# Side-chain substitutions in a minibinder for a TetR family regulator

How does a small helical protein cover a greasy patch while satisfying the charges around it? That is the problem posed by this site on a bacterial transcriptional regulator of the TetR family, where aromatic rings, alanines and prolines lie beside acidic and basic side chains.

Target sequence: MHPRKIEIVTAAVTCFLERGYHQTGIRDIARQAGVSLGNLYNHFAGKEAVLAFIAELEGRELAAFVDMLSDPEEPYAALERFIWAYAAYAARPENALLGLELMAEALRNPTISQVFDGNRHQLVAALMGCLERGVSTGRFRHLDDTRALALMILDTLEGQGLRQLDRKTPDPDAVRTLCAVLTTGLLARDQSPPPVPCNTPCSSA

Starting binder, 80 residues: MSRKELRRRLRSLLRRVRASVANINNDMSVAEKKALLRAQAREADQLVEDGGTGPTQEEFELIGAVYVAAGQYRILIKRL

Modelled complex:
């Protein structure tokens, strides 16, 4: 990956978080990055090209999550691993803040929406695939609307990440509670794991 | 286990998964790499279970990082 592109993208993210996407100009990004405007244009045609590259980098980060959900052997284990990993990803302050800023801008600018829709579509599709495999193999109960469930899971994980920005303290018990609800509500009756103790685990002594 | 020991094991596991990613072109067969990946993922699952309720922020982030790194390793194995 080109080091200059990364410097420019890092500067752009800083500017977007400090000023907002709409209020940030290409000259602001060049100044923040410590590069000439001409040098910036050698790498990016404008602010929208910088944003497109940010979305590409996000897509690369999301590839591991998509892969987690694609594990054909253990759909519930795949889902739990995804829930833990994505919850942590969504709760990173930089991810939550940038996502919130760009989501708000997307309401005013369809080009922004298009950039994010691709990444989200792949993640929703991977979740649906995981849920559908669980149903087809008898691991999960029949689901009337796998897309709605996939969206609800994502909204919950992203929402807990945004709440962390407000409170400064993550609530990992919310993630464990989501998994417990899904264990009860999603797993077929004969596939349910052993009940998880409500108390501190007895794994020591 | 103690929460300090849990964090130690999560950090150790993360280092090992990241080493697997970094060393994708080593002498291990694809089958051996897949077996290692599954063992690492199961170890992560067990550590999550052993952590019980209320993981700290650091534990939460370590768990996430381990699973992300494991996913990265799976992607690289598929490309071999």
């Amino acid at each position: 990956m080109h080091p200059r592109k990364i410097e420019i993208v890092t500067a752009a993210v800083t500017c977007f978080l400090e000023r907002g996407y709409h209020q940030t100009g290409i000259r602001d990004i060049a100044r923040q990055a410590g590069v000439s405007l001409g040098n910036l244009y050698n790498h990016f045609a404008g602010k929208e090209a910088v944003l497109a590259f940010i979305a590409e980098l996000e897509g690369r980060e999301l590839a591991a999550f998509v892969d987690m959900l694609s594990d054909p052997e253990e759909p519930y284990a795949a889902l739990e691993r995804f829930i833990w990993a994505y919850a942590a990803y969504a709760a990173r302050p930089e991810n939550a803040l940038l996502g919130l800023e760009l989501m708000a801008e997307a309401l005013r600018n369809p080009t922004i929406s298009q950039v994010f829709d691709g990444n989200r579509h792949q993640l929703v599709a991977a979740l649906m695939g995981c849920l559908e495999r669980g149903v087809s193999t008898g691991r999960f109960r029949h689901l009337d609307d796998t897309r709605a469930l996939a969206l609800m899971i994502l909204d919950t994980l992203e929402g807990q990440g945004l709440r962390q920005l407000d409170r400064k303290t993550p609530d990992p018990d919310a993630v464990r509670t989501l998994c417990a609800v899904l264990t009860t509500g999603l797993l077929a009756r004969d596939q349910s794991p052993p009940p998880v103790p409500c108390n501190t685990p007895c794994s020591s002594a | 286990m103690s929460r300090k020991e849990l964090r130690r094991r999560l950090r150790s596991l993360l280092r090992r998964v990241r080493a697997s990613v970094a060393n994708i072109n080593n002498d291990m067969s694809v089958a051996e790499k897949k077996a290692l990946l599954r063992a690492q993922a199961r170890e992560a699952d067990q550590l999550v279970e052993d952590g019980g309720t209320g993981p700290t922020q650091e534990e939460f982030e370590l768990i996430g990082a381990v699973y992300v790194a494991a996913g990265q390793y799976r992607i690289l194995i598929k490309r071999l």

All structures and changes in binding described here are predictions from a computational model, not experimental observations.

The binder meets the target with its second and third helices and the loop between them. Each candidate is compared with the parent sequence, the best design up to that point.

## R to M at position 38, I to V at 63, V to E at 68

Q: Binder R38, in helix 2, grazes target D71 and E73, while I63 and V68, in helix 3, rest against target W84 and F65 respectively. What happens when all three change?

A: The candidate ranks far lower, and the model cannot place it reliably. Putting a charge beside target F65 may be costly, but the three effects cannot be separated.

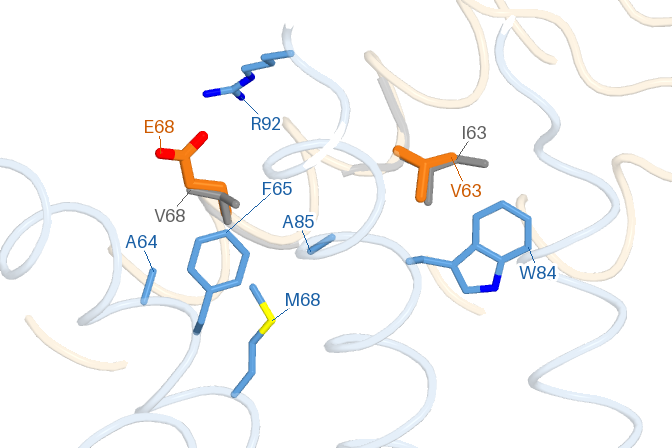
V to E at 68 and I to V at 63, overlaid on the parent pose near target F65 and W84, with old side chains gray, new ones orange and target residues blue. These views use one predicted model apiece and draw its polar contacts as dashes; the discussion ignores those that don't recur across predictions.

## T to E at position 53

Q: Binder T53, in the loop, brushes target D173 and R176. How does glutamate fare here?

A: It underperforms in silico, and no dependable pose emerges. Repulsion from target D173 might outweigh any attraction to R176.

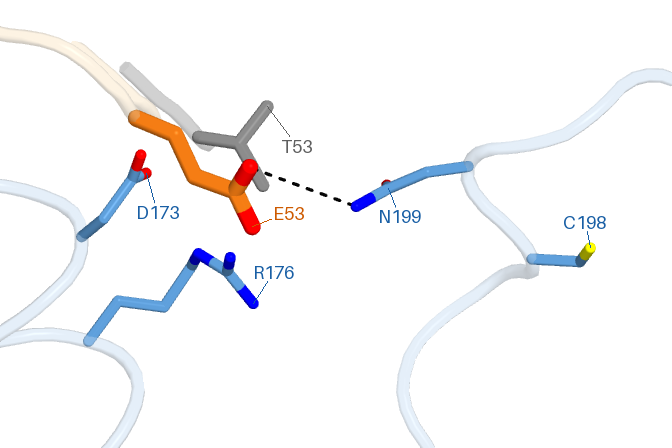
T to E at position 53, near target D173 and R176.

## Y to D at position 67

Q: From helix 3, binder Y67 lies against target M68, R81, W84 and A85. What does aspartate do in its place?

A: By the model, binding becomes far less likely, with no clear bound arrangement. Although aspartate could in principle pair with target R81, it probably cannot replace the ring's broad packing surface.

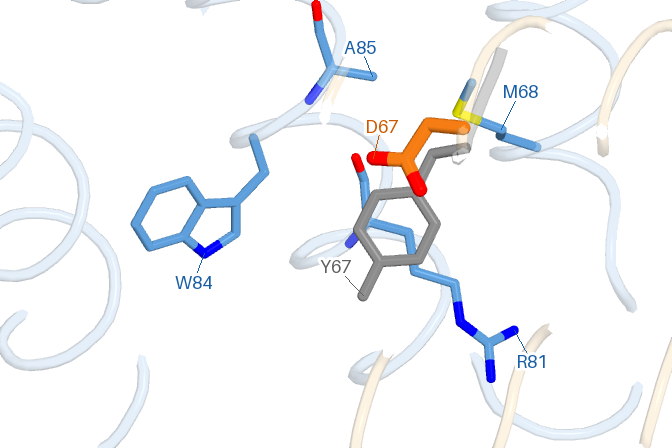
Y to D at position 67, overlaid on the parent pose beside target M68, R81, W84 and A85.

## E to I at position 49, F to Q at 60, Y to N at 67

Q: Binder E49, in helix 2, has no lasting target contact. In helix 3, F60 touches target W84, A87, A88 and V175, and Y67 covers the patch around target M68 and W84. How does this combination rank?

A: It ranks far below the parent sequence, and its placement is uncertain. Trading both aromatic rings for polar amides is a plausible cause, though no substitution is isolated.

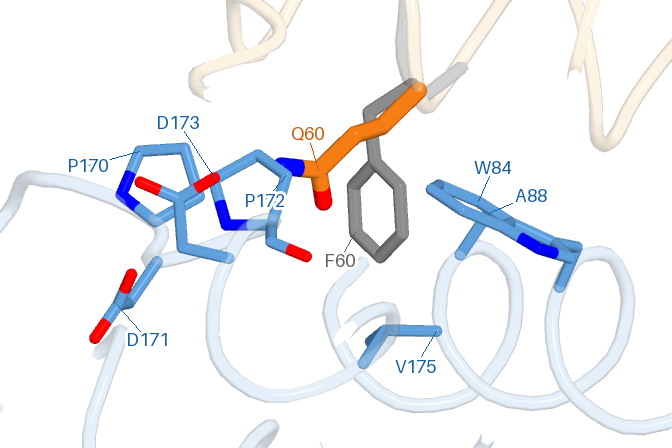
F to Q at position 60, overlaid on the parent pose near target W84, A88 and V175.

## P to Y at position 55

Q: Binder P55, in the loop, sits against target W84 and P172. What follows from tyrosine here?

A: The candidate is less likely to bind, by the model, and lacks a reliable pose. The large, rigid ring may fit poorly in this space.

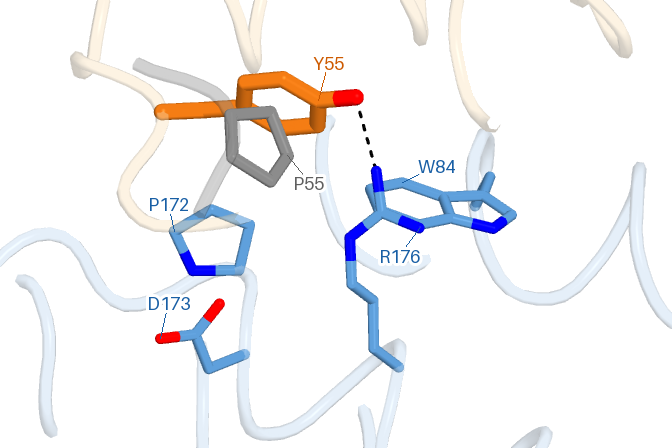
P to Y at position 55, with target W84, P172, D173 and R176.

## F to W at position 60

Q: Binder F60 occupies the nonpolar patch formed by target W84, A87, A88 and V175. How does a larger aromatic compare?

A: Tryptophan underperforms badly in silico. The model settles on no pose, which suggests that the patch has limited room for a double ring.

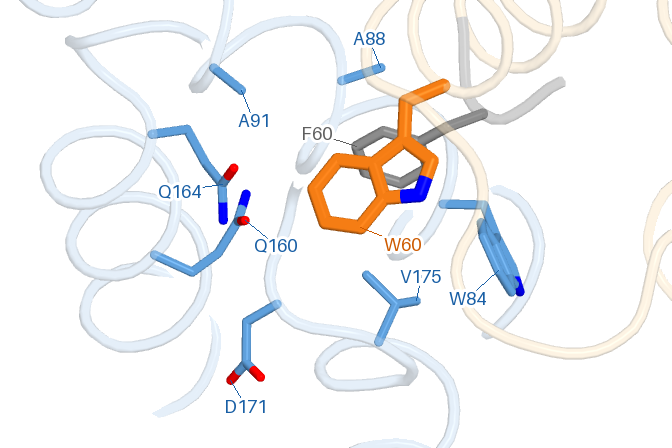
F to W at position 60, near target W84, A88, A91 and V175.

## A to N at position 41

Q: Binder A41, in helix 2, only just reaches target R81. What is the effect of asparagine?

A: The candidate ranks higher and becomes the parent sequence. Binder N41 packs against target R81, and binder R74 gains packing against target D71. A longer, polar side chain probably suits the arginine's surroundings better than a methyl group does.

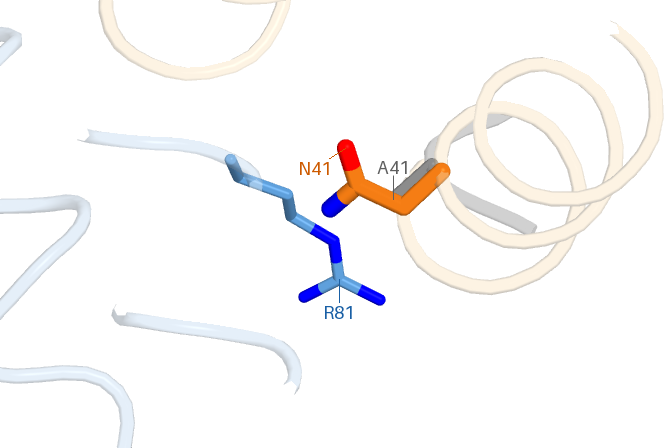
A to N at position 41, beside target R81.

## G to R at position 54, P to L at 55, F to S at 60

Q: In the new parent sequence, loop residue G54 skims target D173 and R176, binder P55 touches target W84, and binder F60 fills its nonpolar patch. What do these substitutions do together?

A: They outperform the parent sequence in silico, and all three carry forward. Binder R54 has no steady partner, while L55 packs against target W84 and R176. Binder S60 touches target W84, P170 and P172 and hydrogen-bonds to the P170 backbone.

The pose also shifts. Binder Q57 gains target P172, and binder Y67 and V68 gain target A85, while binder V48, Y67 and V68 leave target W84, M68 and F65 respectively. Leucine may fit the nonpolar surface well, but this comparison cannot credit any one substitution.

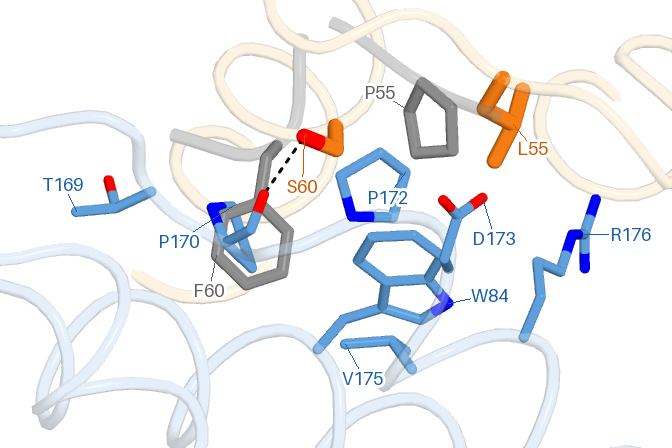
F to S at 60 and P to L at 55, near target W84, P170, P172 and R176.

## R to G at position 54

Q: Binder R54 makes no persistent contact with the target. What happens if it returns to glycine?

A: The candidate ranks lower, so arginine stays. Glycine has no steady partner either, and the contacts do not explain the difference. One possibility is that it leaves the loop too flexible.

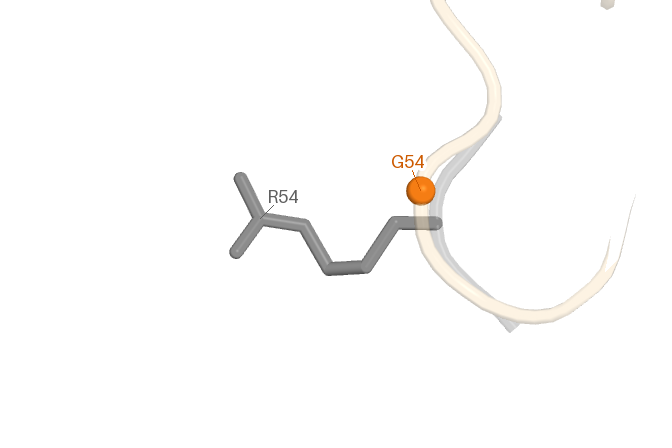
R to G at position 54, with no target residue close enough to draw.

## D to Y at position 45

Q: Binder D45, in helix 2, forms a salt bridge with target R81. How does tyrosine compare?

A: The model finds it far less likely to bind and offers no trustworthy pose. Tyrosine cannot supply the negative charge, and its bulk may add crowding.

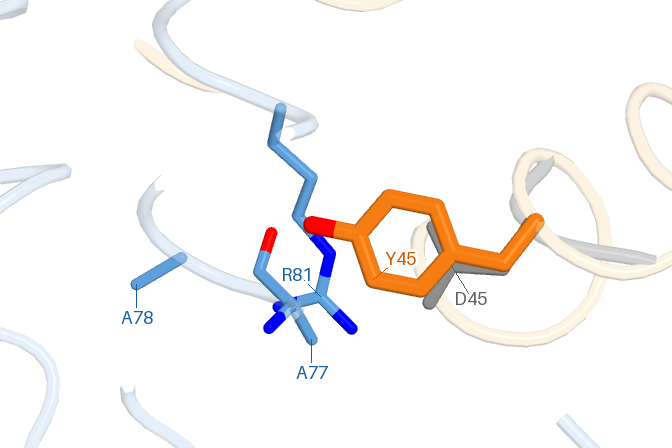
D to Y at position 45, overlaid on the parent pose near target A77, A78 and R81.

## I to G at position 75

Q: Binder I75, in helix 3, leans on target A64 and D67. What comes of removing its side chain?

A: Glycine outperforms isoleucine in silico and joins the parent sequence. It scarcely reaches target D67, but the pose shifts, and binder V48, Y67 and V68 regain target W84, M68 and F65 respectively. Binder Q57 leaves target P172, and binder S60 loses both target W84 and the hydrogen bond to P170.

Glycine usually destabilizes a helix, but less bulk here may let the central nonpolar residues seat better.

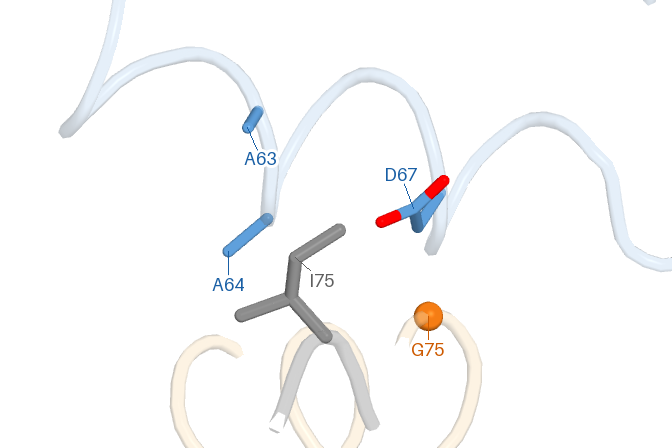
I to G at position 75, beside target A63, A64 and D67.

## N to E at position 41

Q: Binder N41 packs against target R81. What does a negative charge do here?

A: The candidate ranks about the same, and asparagine is retained. Binder E41 keeps the packing and adds a salt bridge to target R81, while binder R38 pairs with target D71. However, like charges also meet: binder E41 approaches target D71, and binder R74 approaches target R81. Attraction and repulsion may roughly cancel.

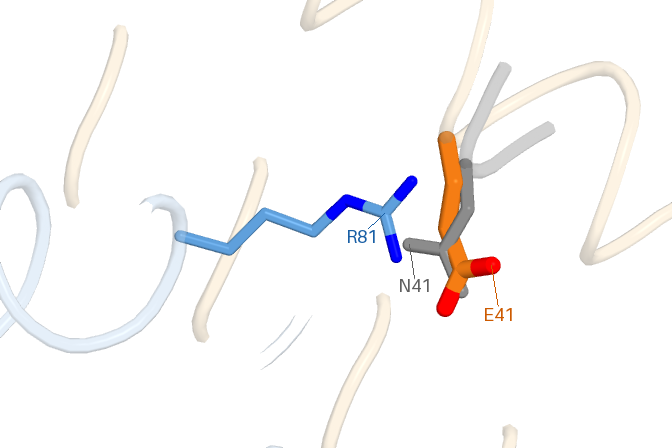
N to E at position 41, beside target R81.

## S to F at position 60

Q: In the current pose, binder S60 makes only glancing contact with target A88. How does phenylalanine fare in this setting?

A: It is more likely to bind, by the model, and carries forward. The ring packs against target W84, A87, A88, P170, P172 and V175, probably filling space that serine leaves empty. Serine's earlier arrival in a higher-ranking candidate therefore need not mean that it helped.

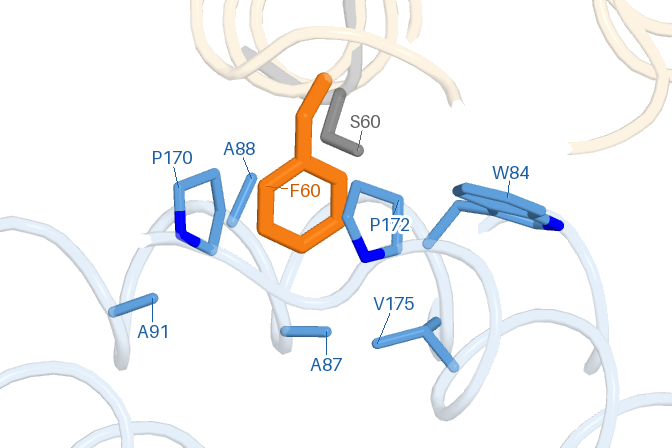
S to F at position 60, among target W84, A87, A88, P170, P172 and V175.

## T to Y at position 53, Q to V at 57, I to N at 63

Q: Binder T53 lightly touches target D173, while Q57 and I63, in helix 3, meet target P170 and W84 respectively. What results from replacing all three?

A: The candidate underperforms by a wide margin in silico and cannot be placed with confidence. A polar amide against target W84, or extra bulk in the loop, could be responsible, but neither is tested alone.

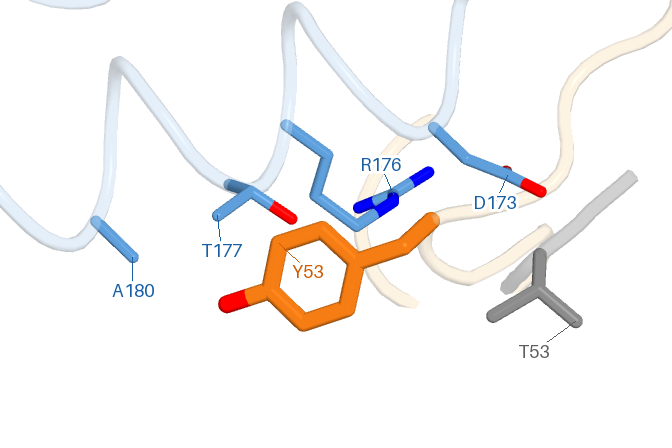
T to Y at position 53, overlaid on the parent pose near target D173, R176, T177 and A180.

## L to S at position 55, Q to F at 72, R to K at 74

Q: Binder L55 lies against target W84 and P172. In helix 3, Q72 grazes target A64, and R74 packs against target D67 and D71, forming a salt bridge with the latter. Where does this combination rank?

A: It ranks far lower. Binder F72 packs against target A64, but binder S55 only skims target P170, P172 and R176, and binder K74 keeps just the packing with target D67. The lost loop packing and salt bridge probably outweigh the new contact, in unknown proportions.

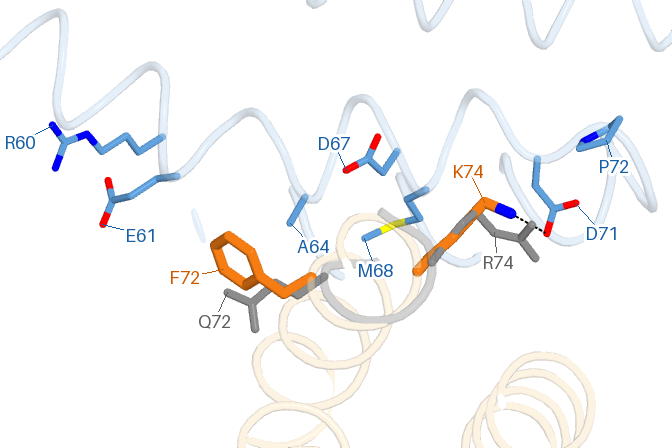
R to K at 74 and Q to F at 72, near target A64, D67 and D71.

## D to E at position 45

Q: Binder D45 pairs with target R81. What happens when the acid is one carbon longer?

A: Binding is far less likely, by the model. The salt bridge survives, but binder R74 comes close to the like charge of target R81, and binder R54 loses a backbone hydrogen bond that it makes to target D173 in the parent sequence. The extra length may preserve the charge pair at the expense of alignment elsewhere.

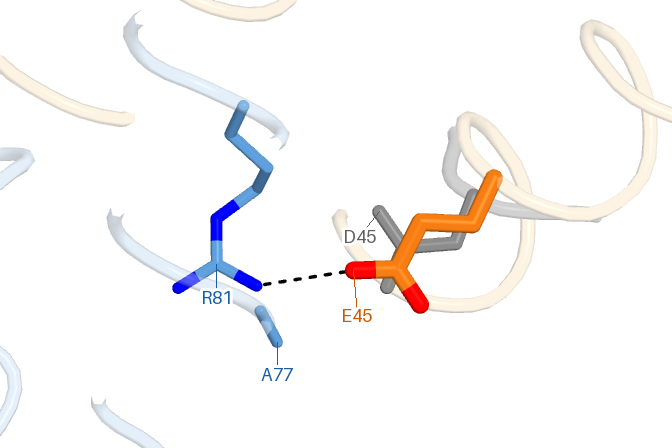
D to E at position 45, with target A77 and R81.

## The resulting design

The best design overall ranks far higher than the start and has a confidently predicted interface. It carries A to N at position 41, G to R at 54, P to L at 55 and I to G at 75.

Final sequence: MSRKELRRRLRSLLRRVRASVANINNDMSVAEKKALLRAQNREADQLVEDGGTRLTQEEFELIGAVYVAAGQYRGLIKRL

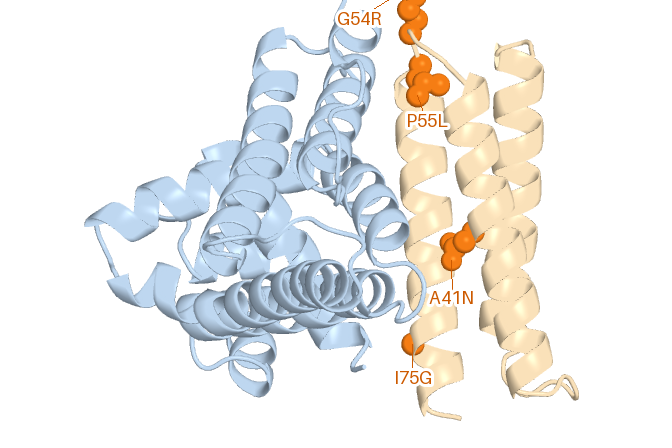
The whole final complex, with the target pale blue, the binder pale orange and side chains that differ from the start as orange spheres.

## What this target wants from a binder

The predictions favor a nonpolar cluster around target W84, built from binder V48, L55, F60, I63 and Y67, with binder V68 against target F65. Shape appears to matter as much as greasiness: phenylalanine outranks both serine and tryptophan at binder position 60, and tyrosine is disfavored at 55.

Around that center, the model favors well-placed polar groups. Binder D45 and N41 meet target R81, while binder R38, R74, K78 and R79 form salt bridges along the target's acidic edge of D67, D71 and E73. Backbone hydrogen bonds tie the binder's loop to target D173 and R176. Arginine is preferred to glycine at binder position 54, and glycine to isoleucine at 75.

In the binder, the predictions argue against acids at 53 and 67 and against larger replacements for D45, even one of the same charge. Polar residues at 55, 63 and 68 and lysine at 74 also look unfavorable, though that evidence comes only from combined substitutions.